Interviewer: The target is a type II toxin-antitoxin system RelE/ParE family toxin from Dietzia, and the binder is a 70-residue minibinder.
Target sequence: MATFRLSESARDDIASILWWSFEQFGDQARKRYEALIVAAIRDAASASDVPGLVERPELGDGVVSWHLSNSRGRSSGGRVGRPRHFLVCRFDGGVLVVGRVLHDAMDVGQHVDPAHDWD
Starting binder: SKIKELIKIAKEGAKIELPGLLEDLGNSSDAEDSEDALVKIMSAISKVLDRAGKFIKKLREKEIAEFFDQ

Computed backbone of the complex, before any changes:
Amino acid sequence: MATFRLSESARDDIASILWWSFEQFGDQARKRYEALIVAAIRDAASASDVPGLVERPELGDGVVSWHLSNSRGRSSGGRVGRPRHFLVCRFDGGVLVVGRVLHDAMDVGQHVDPAHDWD
Amino acid sequence: SKIKELIKIAKEGAKIELPGLLEDLGNSSDAEDSEDALVKIMSAISKVLDRAGKFIKKLREKEIAEFFDQ
């Protein structure tokens, strides 16, 4: 079993994304996005060398990203048409830590706080 | 328009509830499997949104009924 942890910031991000999806697109769309986020976390945690992990040295040593579009085929819900979010992760002692879940239109450097987002 | 206001309040109520729920979950994670922790977090969020969604569905049904009464 892959080992991973969600930081407090990542948990808050997920809640905000799912509320926004629920508010904008309704309950069924939210459920599909929920399943996609779960699939993406599992995929990223299982992937030491999978092509979907993108190195992000500008965000910190060992920081990688995983775009949710990479997991559309593995979601247990209905298919999400155009996922717009990505995970900001790093490996910490063999554990994948998900630090943030951000929208791909955001300026990522302004939304990742190295002092707090990994706890 | 009154029903639309109530829908907005229901959505905002769900938004306000979520942070406290996630904070309450944080204290027991040391002994938990990664998957169990993930399921708990997602289930907590889902329960709040499911409840709000059911309420909003009833409000929308009432809105449609009032429209046809005009």
Structures and binding effects here alike come from computation, not from measurement. The first trial pairs L18H with L38R. What did those leucines do?

Designer: In the binder's first helix, Leu18 packs on the toxin's Ala15. Leu38, in the second helix, packs on the toxin's Phe4 and Ile41. With both swaps, predicted affinity falls sharply, and the model finds no reliable placement for the binder. Probably polar or charged groups sit poorly among these greasy neighbors, though the trial can't separate the two swaps. The starting design remains the reference.

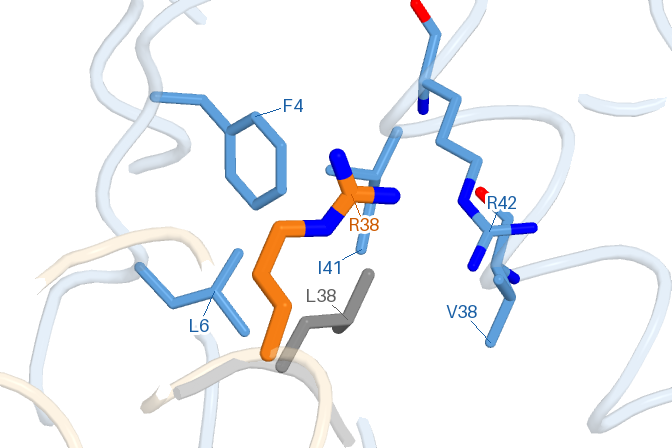
L38R, with the old side chain gray, the new one orange and the toxin's Phe4, Leu6, Val38, Ile41 and Arg42 blue, laid onto the earlier design's pose. Here and below, any dashes link polar atoms that lie close in one sampled model; the description keeps to bonds found in a majority of the models.

Interviewer: Next, K15F with S46E.

Designer: Lys15 lies along the toxin's Trp19, while Ser46, on helix 2, hydrogen-bonds to the toxin's Arg30. Computed binding goes down a long way, again without a trustworthy pose, so the reference stays. Glu46 could in principle attract Arg30, but it is bulkier than serine and the toxin's Glu34 is close by; that may hurt. Phe15 could equally be to blame.

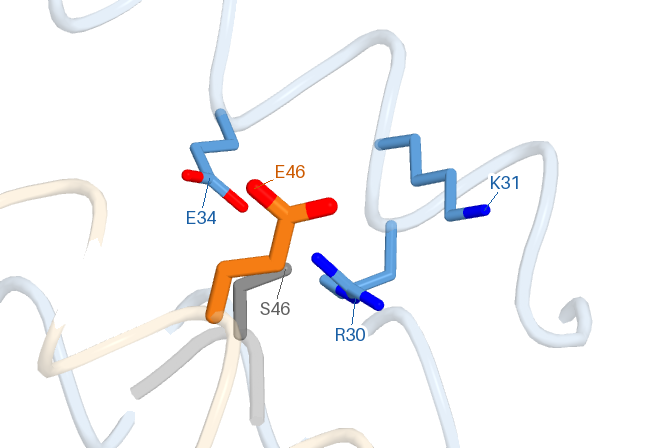
S46E beside the toxin's Arg30, Lys31 and Glu34.

Interviewer: Then K11T and D50G.

Designer: Both old residues are charged. Lys11 forms a salt bridge with the toxin's Glu23, and its backbone hydrogen-bonds to the toxin's Trp19. Asp50 makes salt bridges with the toxin's Arg30 and Lys31, despite the like charge of Asp27 nearby. Predicted affinity drops heavily and the docking becomes uncertain. Each swap removes a charge that faces an opposite one, a likely reason for the loss. Nothing is carried forward.

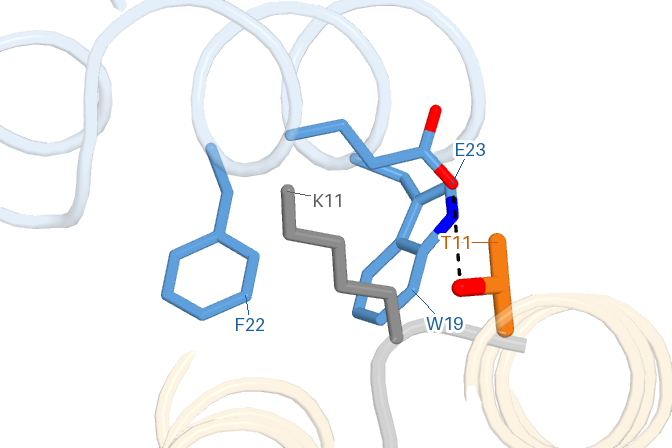
K11T near the toxin's Trp19, Phe22 and Glu23.

Interviewer: The same two positions come up again, as K11I with D50E.

Designer: This time position 50 keeps its negative charge and only position 11 loses its own. There is still a large fall in computed binding, with no dependable pose, and the reference holds. The missing positive charge opposite Glu23 is a plausible cause, but Glu50 is longer than aspartate and can't be cleared.

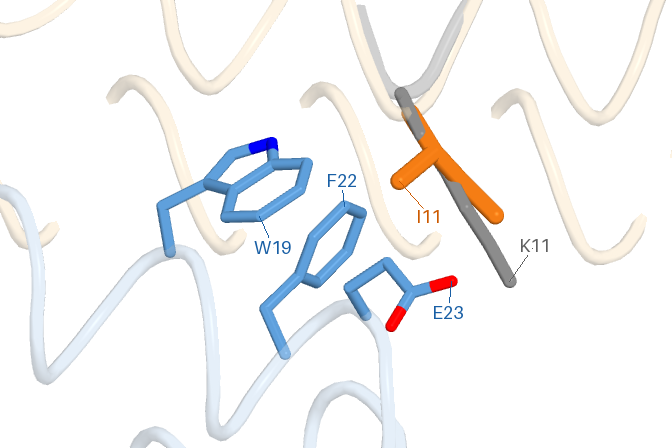
K11I near the toxin's Trp19, Phe22 and Glu23, laid onto the earlier design's pose.

Interviewer: S34G and G53A follow.

Designer: Ser34 starts helix 2's contacts, its side chain hydrogen-bonding to the backbone of the toxin's Phe4. Gly53 hardly meets Phe22. Here predicted affinity rises, and the pair becomes the new reference. Gly34 now hydrogen-bonds to Phe4 backbone to backbone, and Ala53 rests on the toxin's Asp27. Perhaps the absence of a side chain at 34 allows the closer backbone approach; how much each swap contributes is unknown.

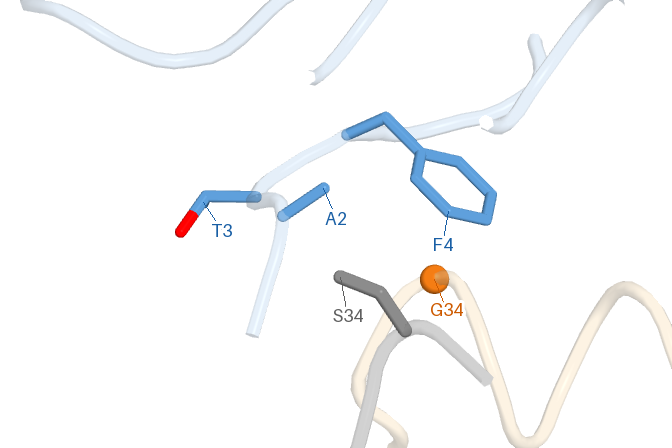
S34G next to the toxin's Ala2, Thr3 and Phe4.

Interviewer: On that new reference, K15R and L49M.

Designer: Lys15 still packs on Trp19. Leu49 fills a pocket formed by the toxin's Leu18, Trp19, Phe22 and Arg30. Computed binding goes down steeply, so both swaps are dropped. Arg15 has only a marginal touch on Trp19, and Met49 loses Phe22. A poorer fit against these aromatic residues is the likely reason, even though Arg15 keeps the positive charge.

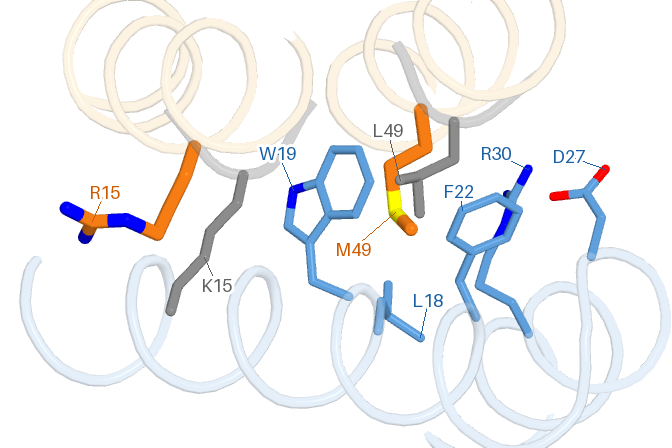
K15R and L49M around the toxin's Leu18, Trp19, Phe22, Asp27 and Arg30.

Interviewer: K11L with I45V?

Designer: In the reference, Lys11 packs on Glu23, and its side chain hydrogen-bonds to that residue's backbone. Ile45 sits against the toxin's Ile14, Ala15 and Leu18. Predicted affinity falls a long way, and the reference is kept. Leu11 turns to Phe22 instead, while the smaller Val45 no longer reaches Ile14. Losing lysine's polar, charged end beside Glu23 probably matters, as may the lost bulk at 45.

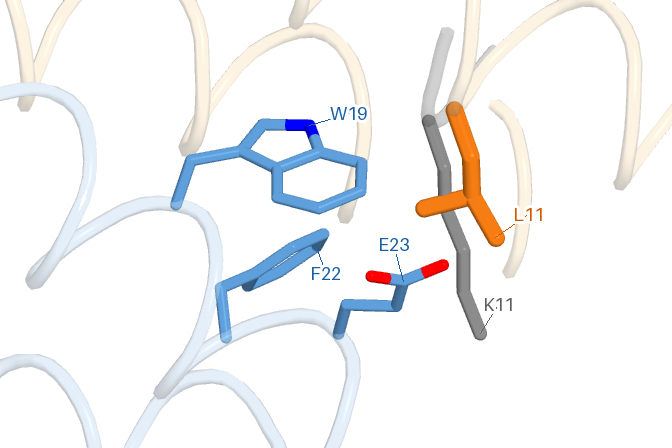
K11L near the toxin's Trp19, Phe22 and Glu23.

Interviewer: Now E35D and A52L.

Designer: Glu35 holds a salt bridge with the toxin's Arg42, and Ala52 packs on Phe22. Computed binding goes down, plainly but less drastically than in the other losing trials so far. The swaps are not kept. Asp35 retains the salt bridge and Leu52 even adds Trp19, but Lys11's backbone hydrogen bond to Trp19 disappears. Leucine's extra bulk may disturb the fit there; that is only an inference.

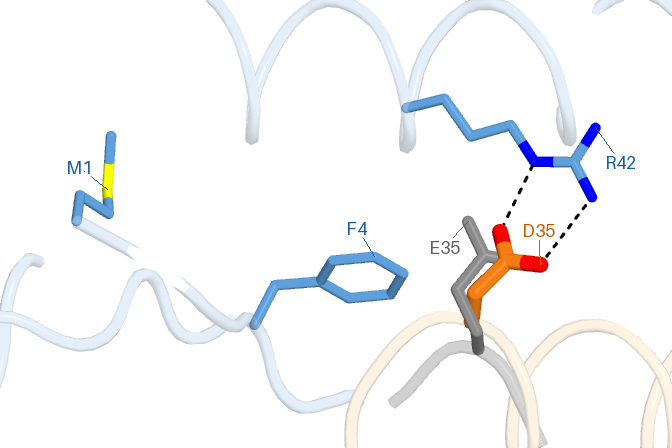
E35D facing the toxin's Met1, Phe4 and Arg42.

Interviewer: K15Q alongside L49F.

Designer: These are the Trp19 neighbor and the pocket-filling leucine again. The result is a large drop in predicted affinity, and the reference doesn't change. Oddly, Gln15 and Phe49 keep all the old contacts. The binder shifts as a whole, however, and the backbone bonds from Lys11 to Trp19 and from Gly34 to Phe4 are gone. A bulky aromatic ring at 49 might force that shift.

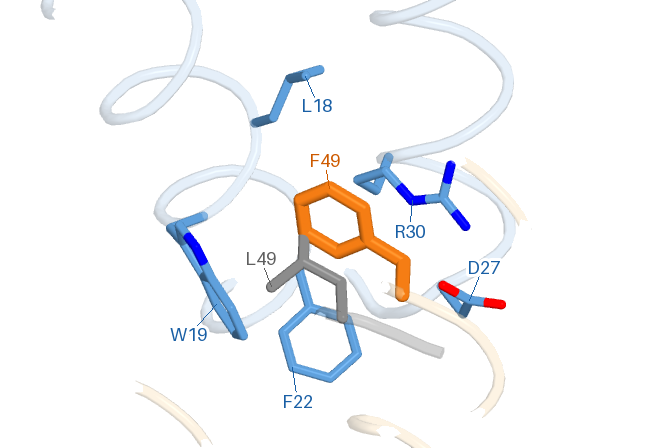
L49F among the toxin's Leu18, Trp19, Phe22, Asp27 and Arg30.

Interviewer: L22I and G34A.

Designer: Leu22, on helix 1, only brushes the toxin's Arg11, Asp12 and Ala15, whereas Gly34 has its backbone bond to Phe4. Computed binding falls far, and the earlier residues stay. Ile22 finds no lasting partner. Ala34 packs on the toxin's Thr3 and Phe4 but loses the backbone bond, and the binder moves. Even one methyl group may be too much at 34, though Ile22 shares the blame.

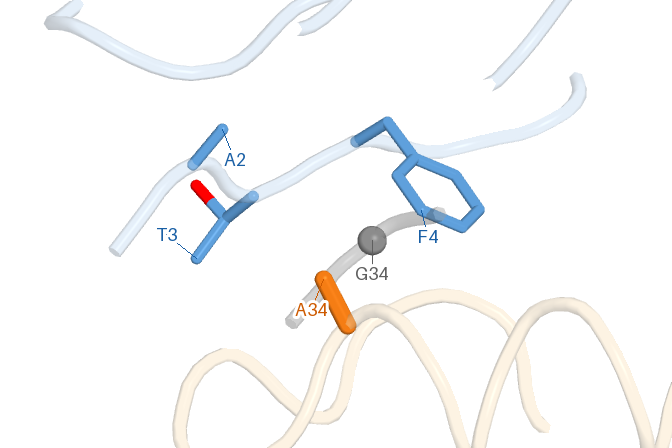
G34A near the toxin's Ala2, Thr3 and Phe4, with the old binder laid onto the new pose.

Interviewer: Three at once: E35Y, I41L and S46Y.

Designer: Glu35 pairs with Arg42, Ile41 packs on the toxin's Arg11, and Ser46 hydrogen-bonds to Arg30. Predicted affinity plunges and the placement can't be trusted, so none is adopted. Tyr35 gives up the negative charge facing Arg42, and that is a reasonable suspect among the three.

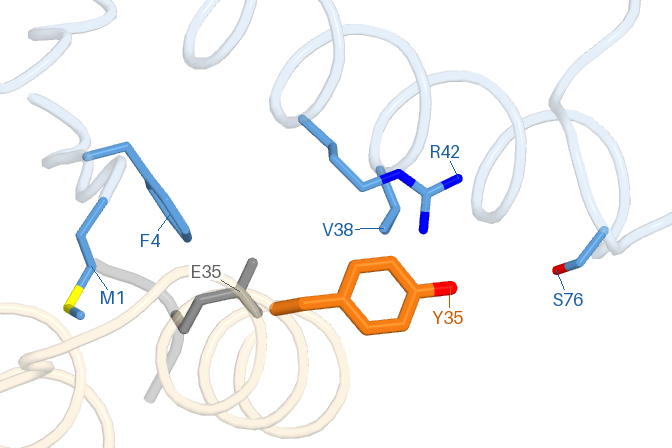
E35Y by the toxin's Met1, Phe4, Val38, Arg42 and Ser76.

Interviewer: G26N with F68G.

Designer: Gly26, late in helix 1, barely meets Arg11. Phe68, near the binder's end, touches nothing on the toxin. Computed binding goes up, and both swaps enter the reference. Asn26 packs on the toxin's Glu8 and hydrogen-bonds to Arg11, so the new polar side chain likely helps. Gly68 remains out of contact, and its share is unclear.

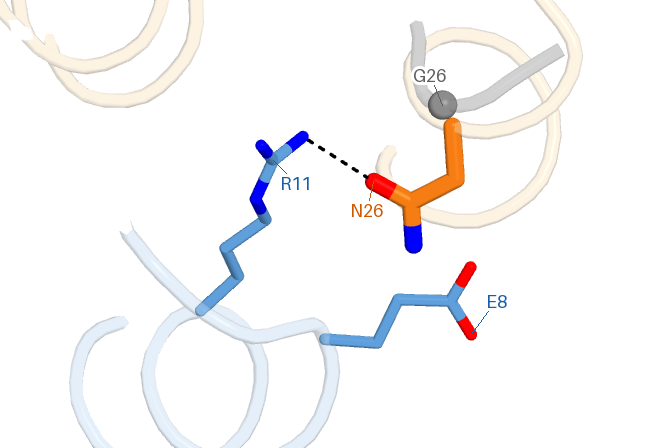
G26N beside the toxin's Glu8 and Arg11.

Interviewer: K15V and N27K?

Designer: Lys15 packs on Trp19; Asn27 has no steady contact. Predicted affinity declines severely, leaving the reference in place. Val15 still packs on Trp19 and Lys27 still touches nothing, so the contacts don't explain the size of the loss. Valine's shorter, uncharged side chain is one possible cause.

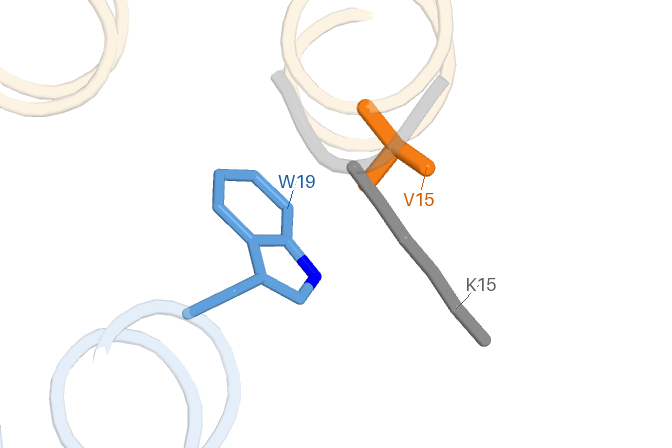
K15V against the toxin's Trp19.

Interviewer: L25V with I41L.

Designer: Leu25 makes no steady contact, and Ile41 packs on Arg11. There is a big fall in computed binding, and neither swap is kept. Val25 now packs on Phe4 and Leu41 keeps Arg11, but the binder shifts, costing Lys11 its contacts with Trp19 and Glu23 and Lys15 its packing. The shift may explain the loss; which swap causes it is open.

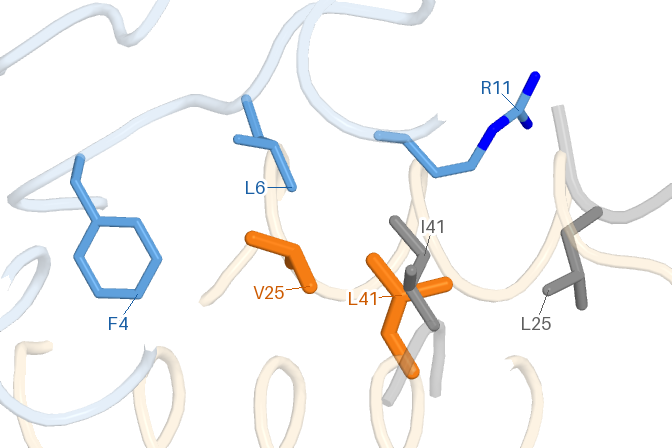
L25V and I41L near the toxin's Phe4, Leu6 and Arg11.

Interviewer: L22V and K47E.

Designer: Leu22 packs on Arg11 and Asp12, while Lys47 touches nothing. Predicted affinity again falls greatly, so the reference stands. Val22 loses its contacts, Glu47 gains none, and the pose slides, again stripping Lys11 and Lys15 of theirs. Valine is probably too small to hold Leu22's place.

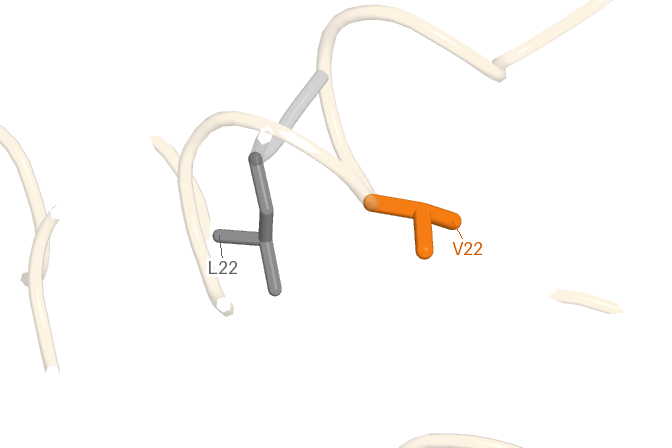
L22V, with the old binder laid onto the new pose and no toxin residue close enough to draw.

Interviewer: Three valines together: K15V, L22V and L25V.

Designer: The old residues are the Trp19 neighbor, the leucine on Arg11 and Asp12, and a leucine without steady contact. Computed binding drops steeply, and all three are rejected. Val15 keeps Trp19, Val22 keeps only Arg11, and Val25 touches nothing. Less bulk along helix 1 is the likely problem, shared in unknown proportions.

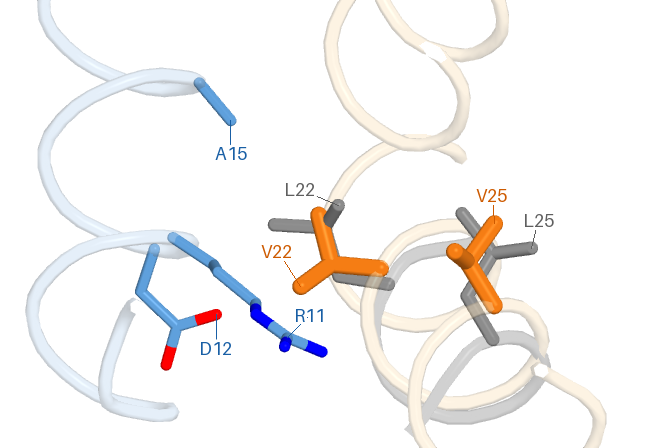
L22V and L25V near the toxin's Arg11, Asp12 and Ala15.

Interviewer: N27K, A37T and I41L.

Designer: Asn27 is contact-free, Ala37 barely reaches Arg11, and Ile41 packs on Arg11. Predicted affinity climbs, and all three join the reference. Thr37 now packs on Arg11, and Leu41 adds Ile14 to its contacts. Better filling along helix 2 seems a fair inference. Lys27 still touches nothing.

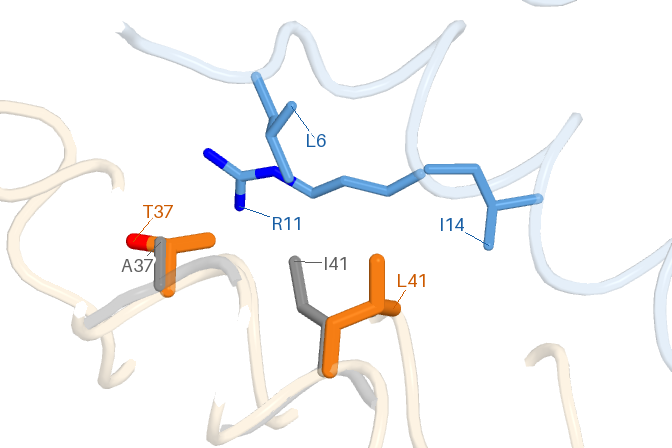
A37T and I41L around the toxin's Leu6, Arg11 and Ile14.

Interviewer: L18A, L41R and D50V.

Designer: Leu18 now just grazes Ala15 and Trp19, Leu41 packs on Arg11 and Ile14, and Asp50 forms a salt bridge with Arg30. The swaps bring a severe loss of computed binding and no reliable pose; the reference survives. Arg41 would put positive charge beside Arg11, and Val50 abandons the charge facing Arg30. Either could be responsible.

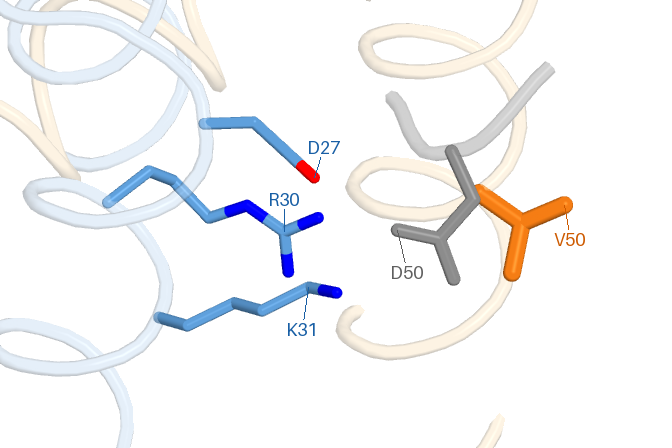
D50V near the toxin's Asp27, Arg30 and Lys31, laid onto the earlier design's pose.

Interviewer: Which design ends up best?

Designer: The reference carrying S34G, G53A, G26N, F68G, N27K, A37T and I41L. Its predicted affinity is far above the starting design's.
Best design: SKIKELIKIAKEGAKIELPGLLEDLNKSSDAEDGEDTLVKLMSAISKVLDRAAKFIKKLREKEIAEFGDQ

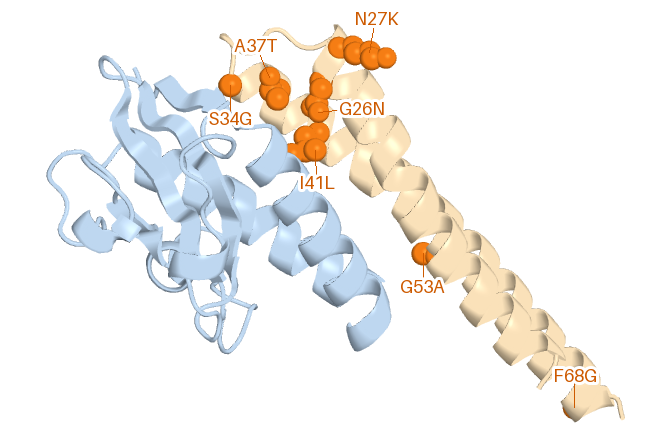
The whole complex, toxin pale blue and binder pale orange, with side chains that differ from the start as orange spheres.

Interviewer: So what does this target want from a binder?

Designer: The predictions favor a greasy stripe on helix 2, with Leu38, Leu41, Met42, Ile45 and Leu49 against the toxin's Phe4, Ile14, Leu18, Trp19 and Phe22. Leucine suits 49 better than methionine or phenylalanine did in their pairings, and arginine at 38 or 41 appears only in losing trials.

Around the stripe, charge should match. Lysine is favored at 11, by Glu23, glutamate at 35 for Arg42, and aspartate at 50 for Arg30. Position 15 favors lysine beside Trp19: phenylalanine, arginine, glutamine and valine all came with losses, for no single clear reason. Leucine is favored at 22 over isoleucine or valine.

Small or polar residues have their places too: glycine at 34 for the backbone bond to Phe4, serine at 46 for Arg30, asparagine at 26 for Glu8 and Arg11, and threonine at 37 against Arg11. The things to avoid are bulk at 34 and 46, and lost charge at 11. Nearly all of this rests on swaps made together, so each preference is a lead, not a proven rule.